User: The target is an HTH arsR-type domain-containing protein from Thermoprotei, and the starting design is a 71-residue minibinder.
Target sequence: MSDDIYEALSSLDPVLRHPTRFAIITLLIVSGPQTEGDISKKLRISGGPLSTHIKRLVEAGYVEAKKYPTLRGPRTYIIVTEKGVKAYHEYVSLLERIVDKARRAREKEEKK
Starting design: DEEEEALEELIKEFKKAMKNKMDSESLIELLALFHENFIELFEESGDIDPEIIEKILEGQLFFIKFLLKKS

Predicted structure:
């Protein structure tokens, strides 16, 4: 693997790099606000591990937990922040650049 | 090799899911699986075949763009 690809991979956001957290933020961006129960059911993630991953996303400022009144009483929704949306799109852009680097490395190897 | 075969199977499952119009939640689970395979390859080896990286990430990016277009 070329040093350029390795450096790019090492620069991936460690909060978003985790598959579970990547799935959570993708769901929130695609589907809007969700309760922890919604996320747990939709992504089939156990509640304990899920709570830990949501905490990591909150600490990074990528999501926030907000309480809203509902007919069943107050419910806490997990909502992606503007910072989280920006971080997600920047993460995707970096993945695009890594693909380009990997393609260039493959083409260079084929010329040998 | 076994890694390339696993990738091909994941791509087949993704195409099948899109053809069957599976819900967004199931597609996001497949996206997470793609991403996990990518991270495992990166963490396990410093000498990853660029072709494997390209194929995994191209699939993942296509899926991400598909989901974002629906939002």
């Amino acid at each position: 693997m070329s040093d350029d690809i390795y450096e790019a991979l090492s620069s991936l956001d460690p909060v978003l790099r985790h598959p579970t957290r990547f799935a959570i933020i993708t769901l929130l961006i695609v589907s809007g606000p969700q309760t922890e129960g919604d996320i747990s059911k939709k992504l089939r993630i156990s509640g304990g591990p899920l709570s830990t991953h949501i905490k990591r996303l909150v600490e990074a400022g990528y999501v926030e937990a907000k309480k809203y009144p509902t007919l069943r009483g107050p419910r806490t929704y997990i909502i992606v922040t503007e910072k989280g949306v920006k971080a997600y799109h920047e993460y995707v852009s970096l993945l695009e650049r890594i693909v380009d680097k990997a393609r260039r490395a493959r083409e260079k190897e084929e010329k040998k | 090799d076994e890694e390339e075969e696993a990738l091909e199977e994941l791509i087949k499952e993704f195409k099948k899911a899109m053809k069957n119009k599976m819900d967004s939640e199931s597609l996001i689970e497949l996206l997470a699986l793609f991403h996990e395979n990518f991270i495992e390859l990166f963490e396990e080896s410093g000498d990853i075949d660029p072709e494997i990286i390209e194929k995994i990430l191209e699939g993942q990016l296509f899926f991400i763009k598909f989901l974002l277009k629906k939002s």
How does the design sit?

Reply: Every structure here, like every gain, loss or tie, is computed rather than measured. The binder's second and third helices form most of the interface. On helix 2, I28 nestles among target A23, T26, L27 and L43, while H35 hydrogen-bonds to target Y91 and the backbone of R17. The connecting loop meets target M1. Helix 3 follows the target's C-terminal helix, laying I53, L57, L61 and I64 against it, flanked by salt bridges.

User: Are the binder substitutions I53L and E58K deleterious to binding?

Reply: No, the pair is predicted to be advantageous, and this variant becomes the running best. In helix 3, L53 keeps target A102 and adds I98, perhaps because leucine's shape fits that hydrophobic patch better. K58 still touches target V99 but gives up the salt bridge to R103. Neither substitution can take sole credit.

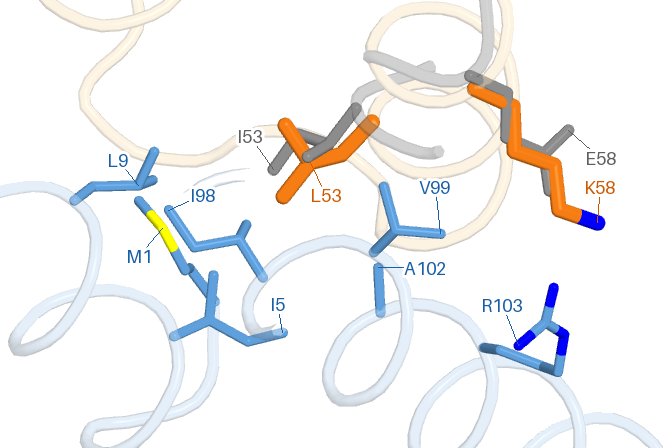
I53L and E58K near target I98, V99, A102 and R103, with old side chains gray, new ones orange and target residues blue. In every panel, a dashed line is a polar contact in that particular model; the text counts only contacts that most of the models share.

User: Do S24I and L67K weaken or strengthen the grip?

Reply: They weaken the predicted grip greatly, leaving no reliable pose. Binder S24 only grazes target V30, and L67 grazes T26 and V30. Such light contacts explain little, though a charged lysine may suit this largely nonpolar edge poorly.

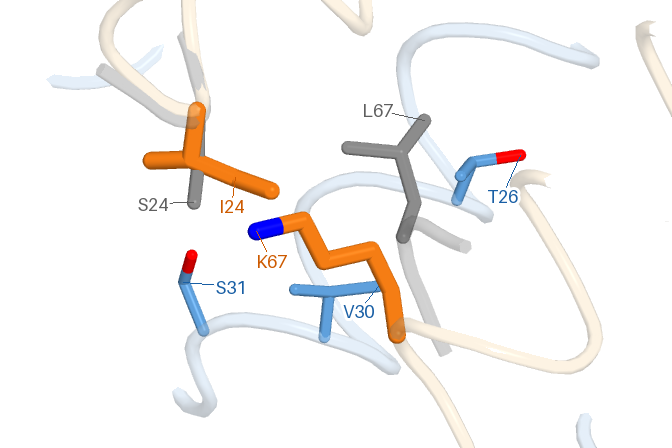
S24I and L67K beside target T26, V30 and S31.

User: Good or bad for binding: D47E with I64V?

Reply: Very bad, by prediction, and the binder cannot be placed with confidence. Its loop residue D47 normally hydrogen-bonds to the backbone of target M1, and I64 lies against target F22, Y88 and V92. Lengthening the first could misplace the bond, and shortening the second could loosen the packing.

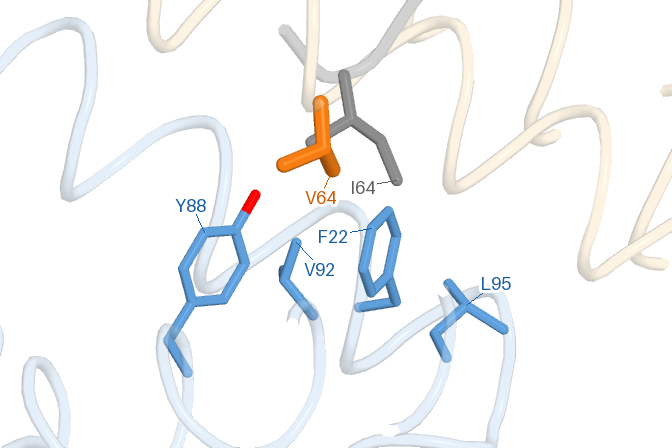
I64V with target F22, Y88, V92 and L95.

User: Is E43D deleterious?

Reply: No, it is computed to be advantageous and joins the running best. Binder E43, in helix 2, forms a salt bridge with target R17 in the starting design but hardly reaches it after the first variant. D43 restores the bridge. The charge is unchanged, so the shorter side chain probably positions its carboxylate better.

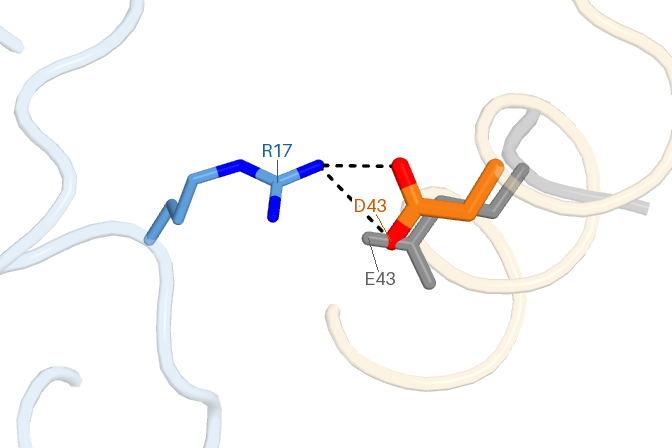
E43D opposite target R17.

User: Do S24T and I28R loosen or tighten the hold?

Reply: They are expected to loosen it severely, and no dependable pose emerges. Binder S24 makes only glancing contact, whereas I28 fills a mostly hydrophobic hollow formed by target A23, T26, L27 and L43. Putting a charged arginine there is the likelier problem, although it is not tested alone.

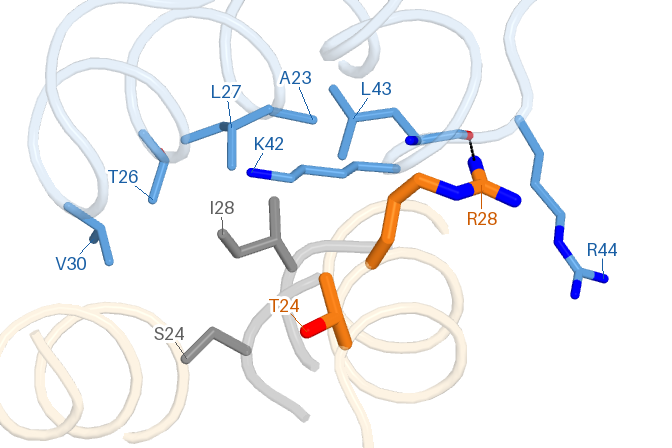
S24T and I28R near target A23, T26, L27, V30 and L43.

User: Good or bad: D47W with L57H?

Reply: Very bad in the prediction, again without a trustworthy pose. Tryptophan lacks the carboxylate that binder D47 can offer the backbone of target M1. Histidine puts a polar ring where L57 rests on target I98 and V99. Either could be responsible.

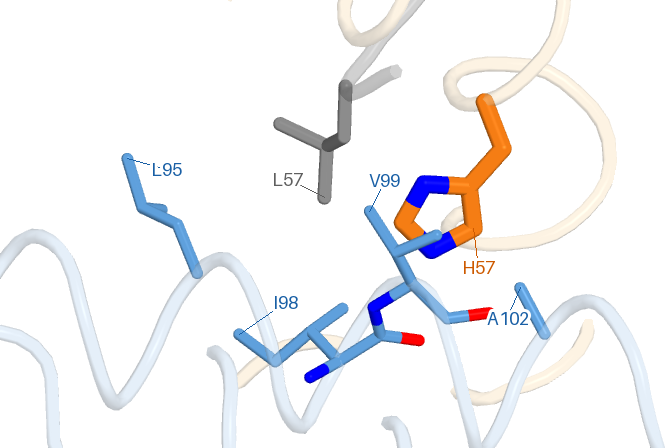
L57H, laid onto the earlier design's pose, with target L95, I98, V99 and A102.

User: Are I48T and L67Y deleterious?

Reply: Yes, they are predicted to be strongly deleterious. In the binder's loop, T48 loses the faint contact that I48 makes with target M1. Y67 presses on target V30, which leucine only brushes, but the binder adopts a different pose, so that contact is not simply an addition to the old interface.

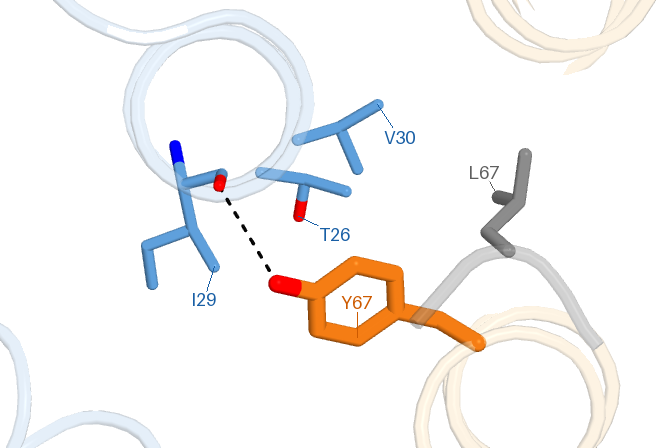
L67Y beside target T26, I29 and V30.

User: Do D43W and G46I weaken or strengthen the grip?

Reply: They weaken the modelled grip considerably. W43 lies against target R17 but cannot form aspartate's salt bridge. In the loop, I46 makes no lasting contact, whereas glycine skims target M1 and Y6. Both the missing charge pair and a less flexible turn are plausible causes.

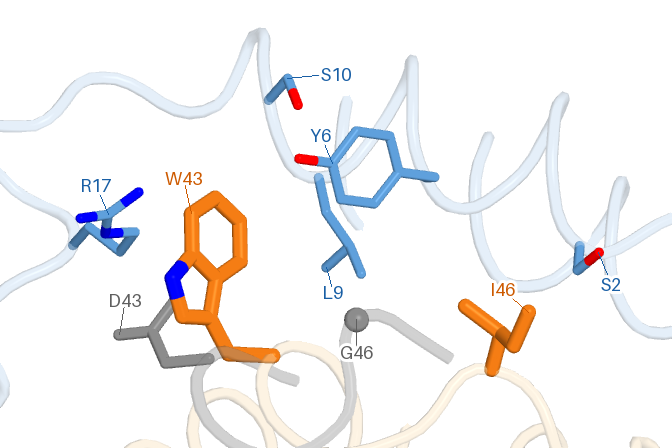
D43W and G46I near target Y6, L9 and R17.

User: Good or bad: E29F with P50Q?

Reply: Bad, as computed. In helix 2, F29 touches target R44 but loses glutamate's salt bridge to it and the contact with L43. At the start of helix 3, Q50 turns to target M1 and I5, leaving proline's partners A102 and A105. Binder L53 also loses target A102, suggesting that this end sits less snugly, though I28 gains target V30.

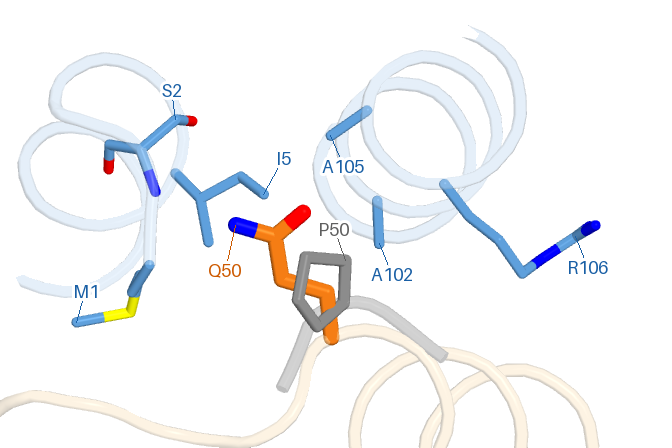
P50Q among target M1, I5, A102 and A105.

User: Are E29D and I39V deleterious?

Reply: Yes, markedly so in the prediction. D29 keeps the salt bridge to target R44 but no longer reaches L43. V39 still meets target R17, while binder F42 loses target Y6. Shortening both side chains may thin the packing along helix 2, but these modest changes do not fully explain so large a drop.

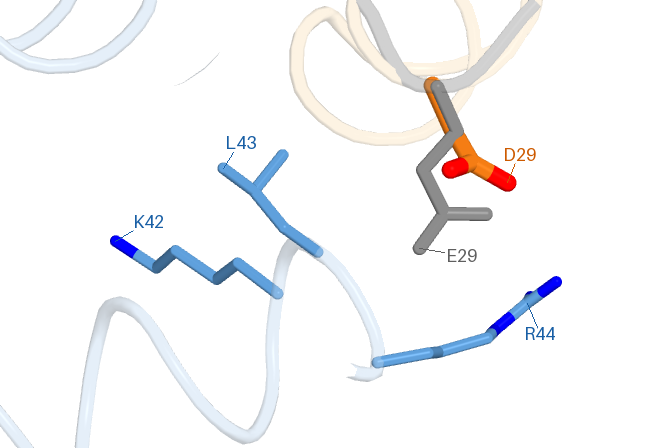
E29D with target K42, L43 and R44.

User: Do E29R and F42I loosen or tighten the hold?

Reply: They tighten the predicted hold, and both enter the running best. R29 lies along target L43 and R44 and hydrogen-bonds to the backbone of target K42, although it replaces a salt bridge with neighboring positive charges. Binder I42 keeps only target L9, where phenylalanine also touches M1 and Y6. The new hydrogen bond, a less crowded fit, or both may outweigh those losses.

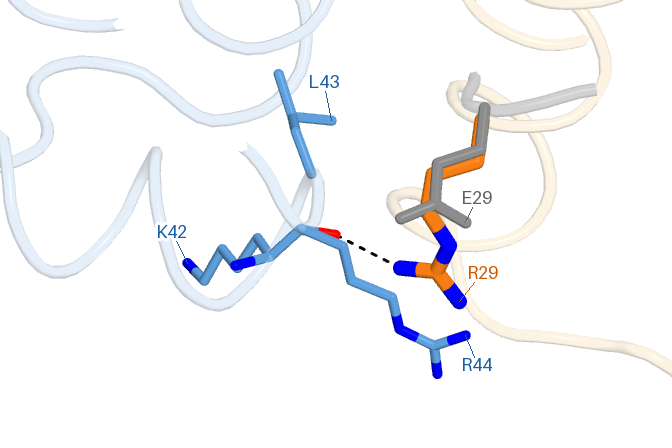
E29R alongside target K42, L43 and R44.

User: Good or bad: R29H?

Reply: Bad, according to the prediction. H29 loses the hydrogen bond to the backbone of target K42 and scarcely touches L43 and R44. This lone substitution suggests that arginine's reach and hydrogen bonding are worth more than relief from the nearby like charge.

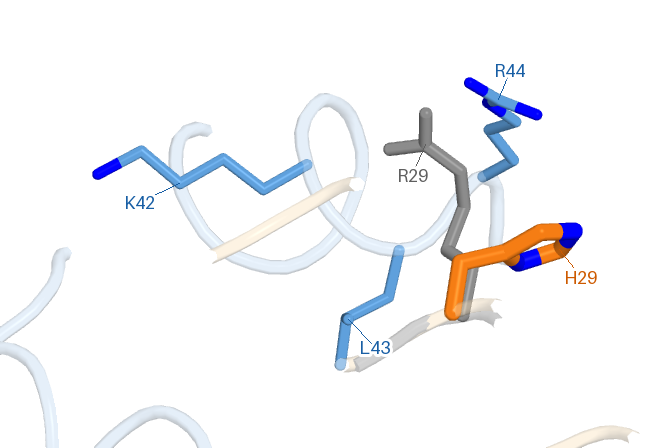
R29H near target K42, L43 and R44.

User: Is I42W deleterious?

Reply: Yes, it is expected to be highly deleterious. W42 touches target M1, Y6 and L9, much as the original phenylalanine does, while isoleucine touches only L9. Broader contact is no benefit here, possibly because the bulky ring crowds the target's N-terminal region.

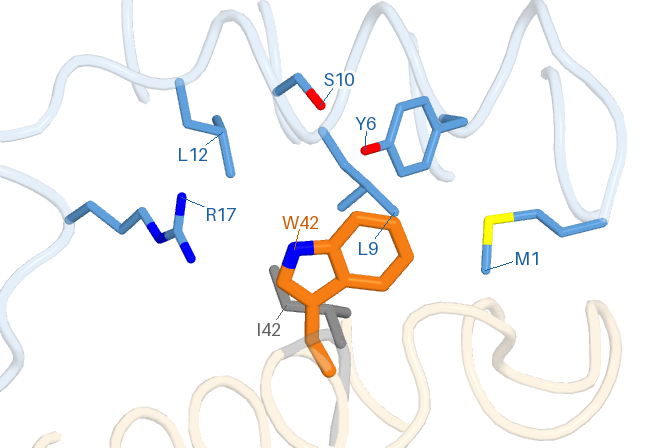
I42W with target M1, Y6 and L9.

User: Do L57A and L67I weaken or strengthen the grip?

Reply: They strengthen the computed grip, and the running best takes both. A57 largely withdraws from target I98 and V99, and I67, like leucine, just skims target T26 and V30. Elsewhere, binder L53 gains target I5 and E54 gains A102, while P50 loses A102 and L61 loses L95. A smaller residue at 57 may let helix 3 settle differently, but the two effects cannot be separated.

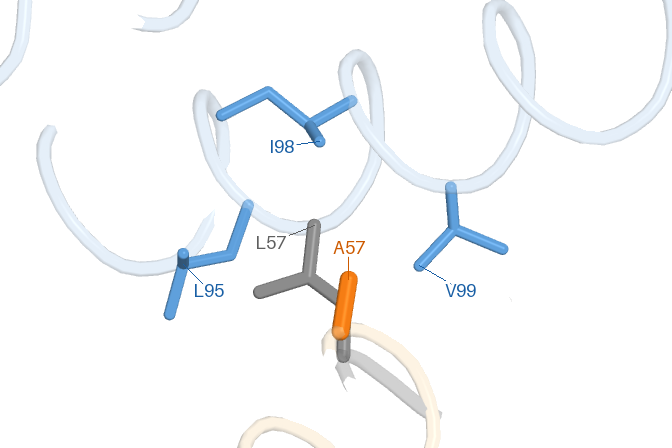
L57A facing target L95, I98 and V99.

User: Good or bad: E36N with I64V?

Reply: Bad, in the prediction. N36 retains contact with target P19, and V64 with target F22 and Y88, so the contacts leave the decline unexplained. I64V now appears in two unfavorable variants, hinting that the larger isoleucine fits better, but it has a partner substitution each time.

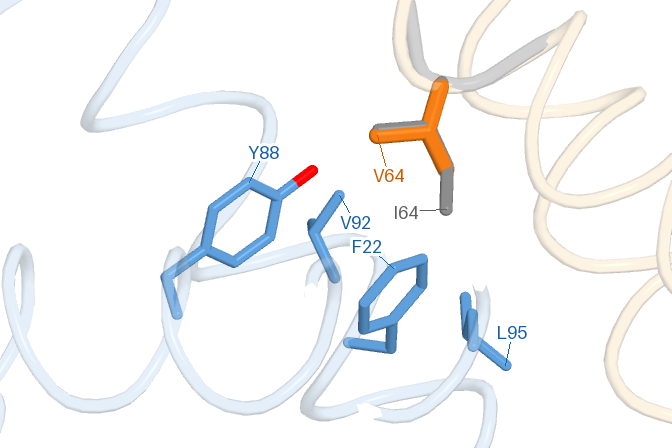
I64V near target F22 and Y88.

User: Are L33G and L68F deleterious?

Reply: Yes, they are modelled as deleterious. Binder position 33 has no persistent target contact with either residue, but glycine could destabilize helix 2. F68 keeps target Y88 and adds T26, I29 and V30, while binder I64 loses Y88 and S71 loses V30. The ring may displace its neighbors.

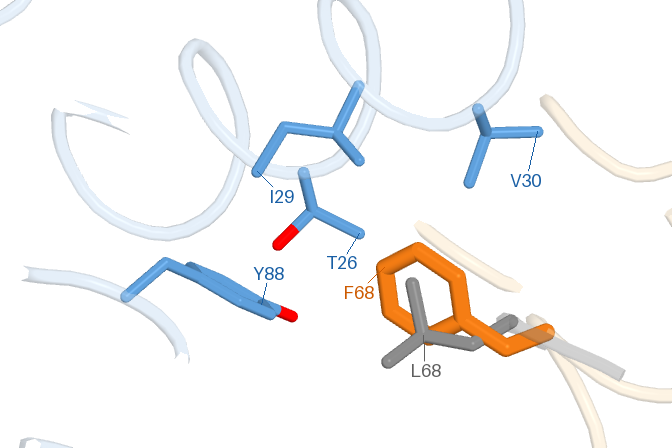
L68F among target T26, I29, V30 and Y88.

User: Do L31A and K58E loosen or tighten the hold?

Reply: They loosen the predicted hold sharply. A31 loses leucine's contact with target F22. E58 keeps target V99 and recovers its salt bridge to R103, and binder E54 forms one with R103 too. Those bridges do not rescue the variant, which suggests that hydrophobic cover on F22 matters more, although the reversal at 58 may also contribute.

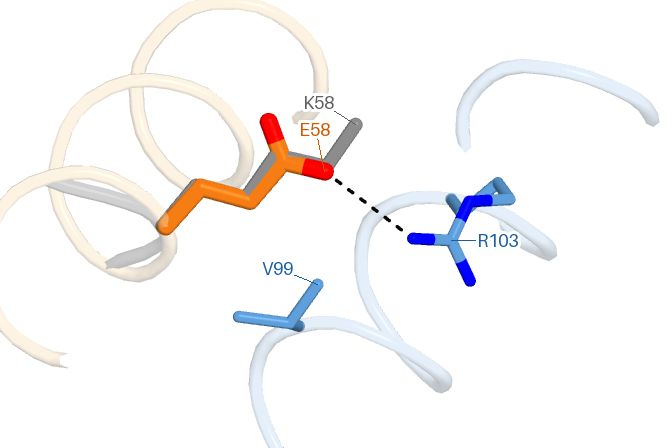
K58E beside target V99 and R103.

User: Good or bad: E25P with L31M?

Reply: Neither; predicted binding is about the same, so the running best stands. P25 still touches target K42, and lying early in helix 2 may make proline tolerable. M31 preserves the contact with target F22, consistent with a preference for a sizeable hydrophobic side chain there.

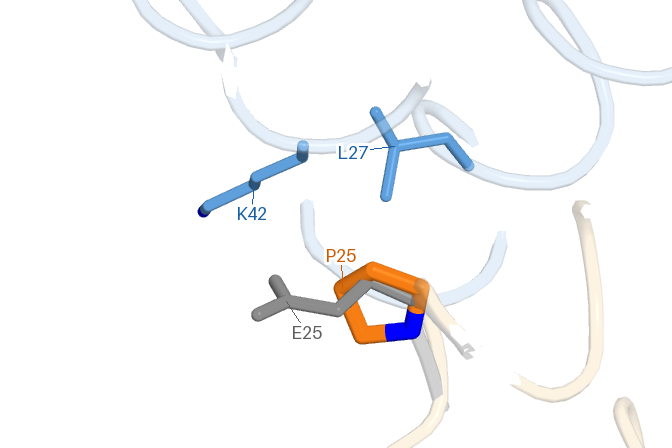
E25P near target L27 and K42.

User: Which design is best overall?

Reply: The one carrying E29R, F42I, E43D, I53L, L57A, E58K and L67I. It is predicted to bind far better than the starting design, with a confidently modelled interface.
Final design: DEEEEALEELIKEFKKAMKNKMDSESLIRLLALFHENFIELIDESGDIDPEILEKIAKGQLFFIKFILKKS

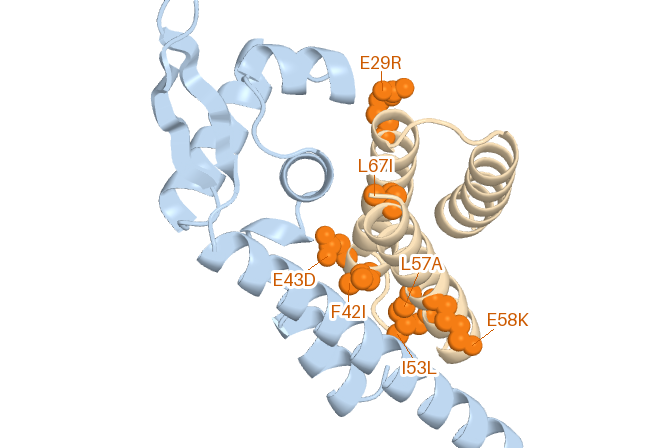
The whole final complex, with the target pale blue, the binder pale orange and side chains that differ from the start as orange spheres.

User: What does this target want from a binder?

Reply: The predictions favor a hydrophobic center. Binder I28 fills the hollow beside target L27, leucine or methionine at 31 covers target F22, and I64 meets F22 and Y88. Binder L53 spans target I5, I98 and A102, with a small alanine accepted at 57.

Around that center, they favor well-placed polar groups: binder D43 against target R17, R29 reaching the backbone of target K42, and D47 at the backbone of target M1. Binder H35 hydrogen-bonds to the target at R17 and Y91, and E54 and K65 pair with target R106 and E96, though these three positions are never varied.

Single substitutions give the firmest guidance: aspartate over glutamate at binder position 43, arginine over histidine at 29, and isoleucine over tryptophan at 42. More tentatively, paired substitutions argue against charge at 28 or 67, alanine at 31, valine at 64, glycine within helix 2, and changes to the loop at 46 to 48. The predictions favor side chains that fit their site, and extra bulk or an extra salt bridge does not by itself ensure a better design.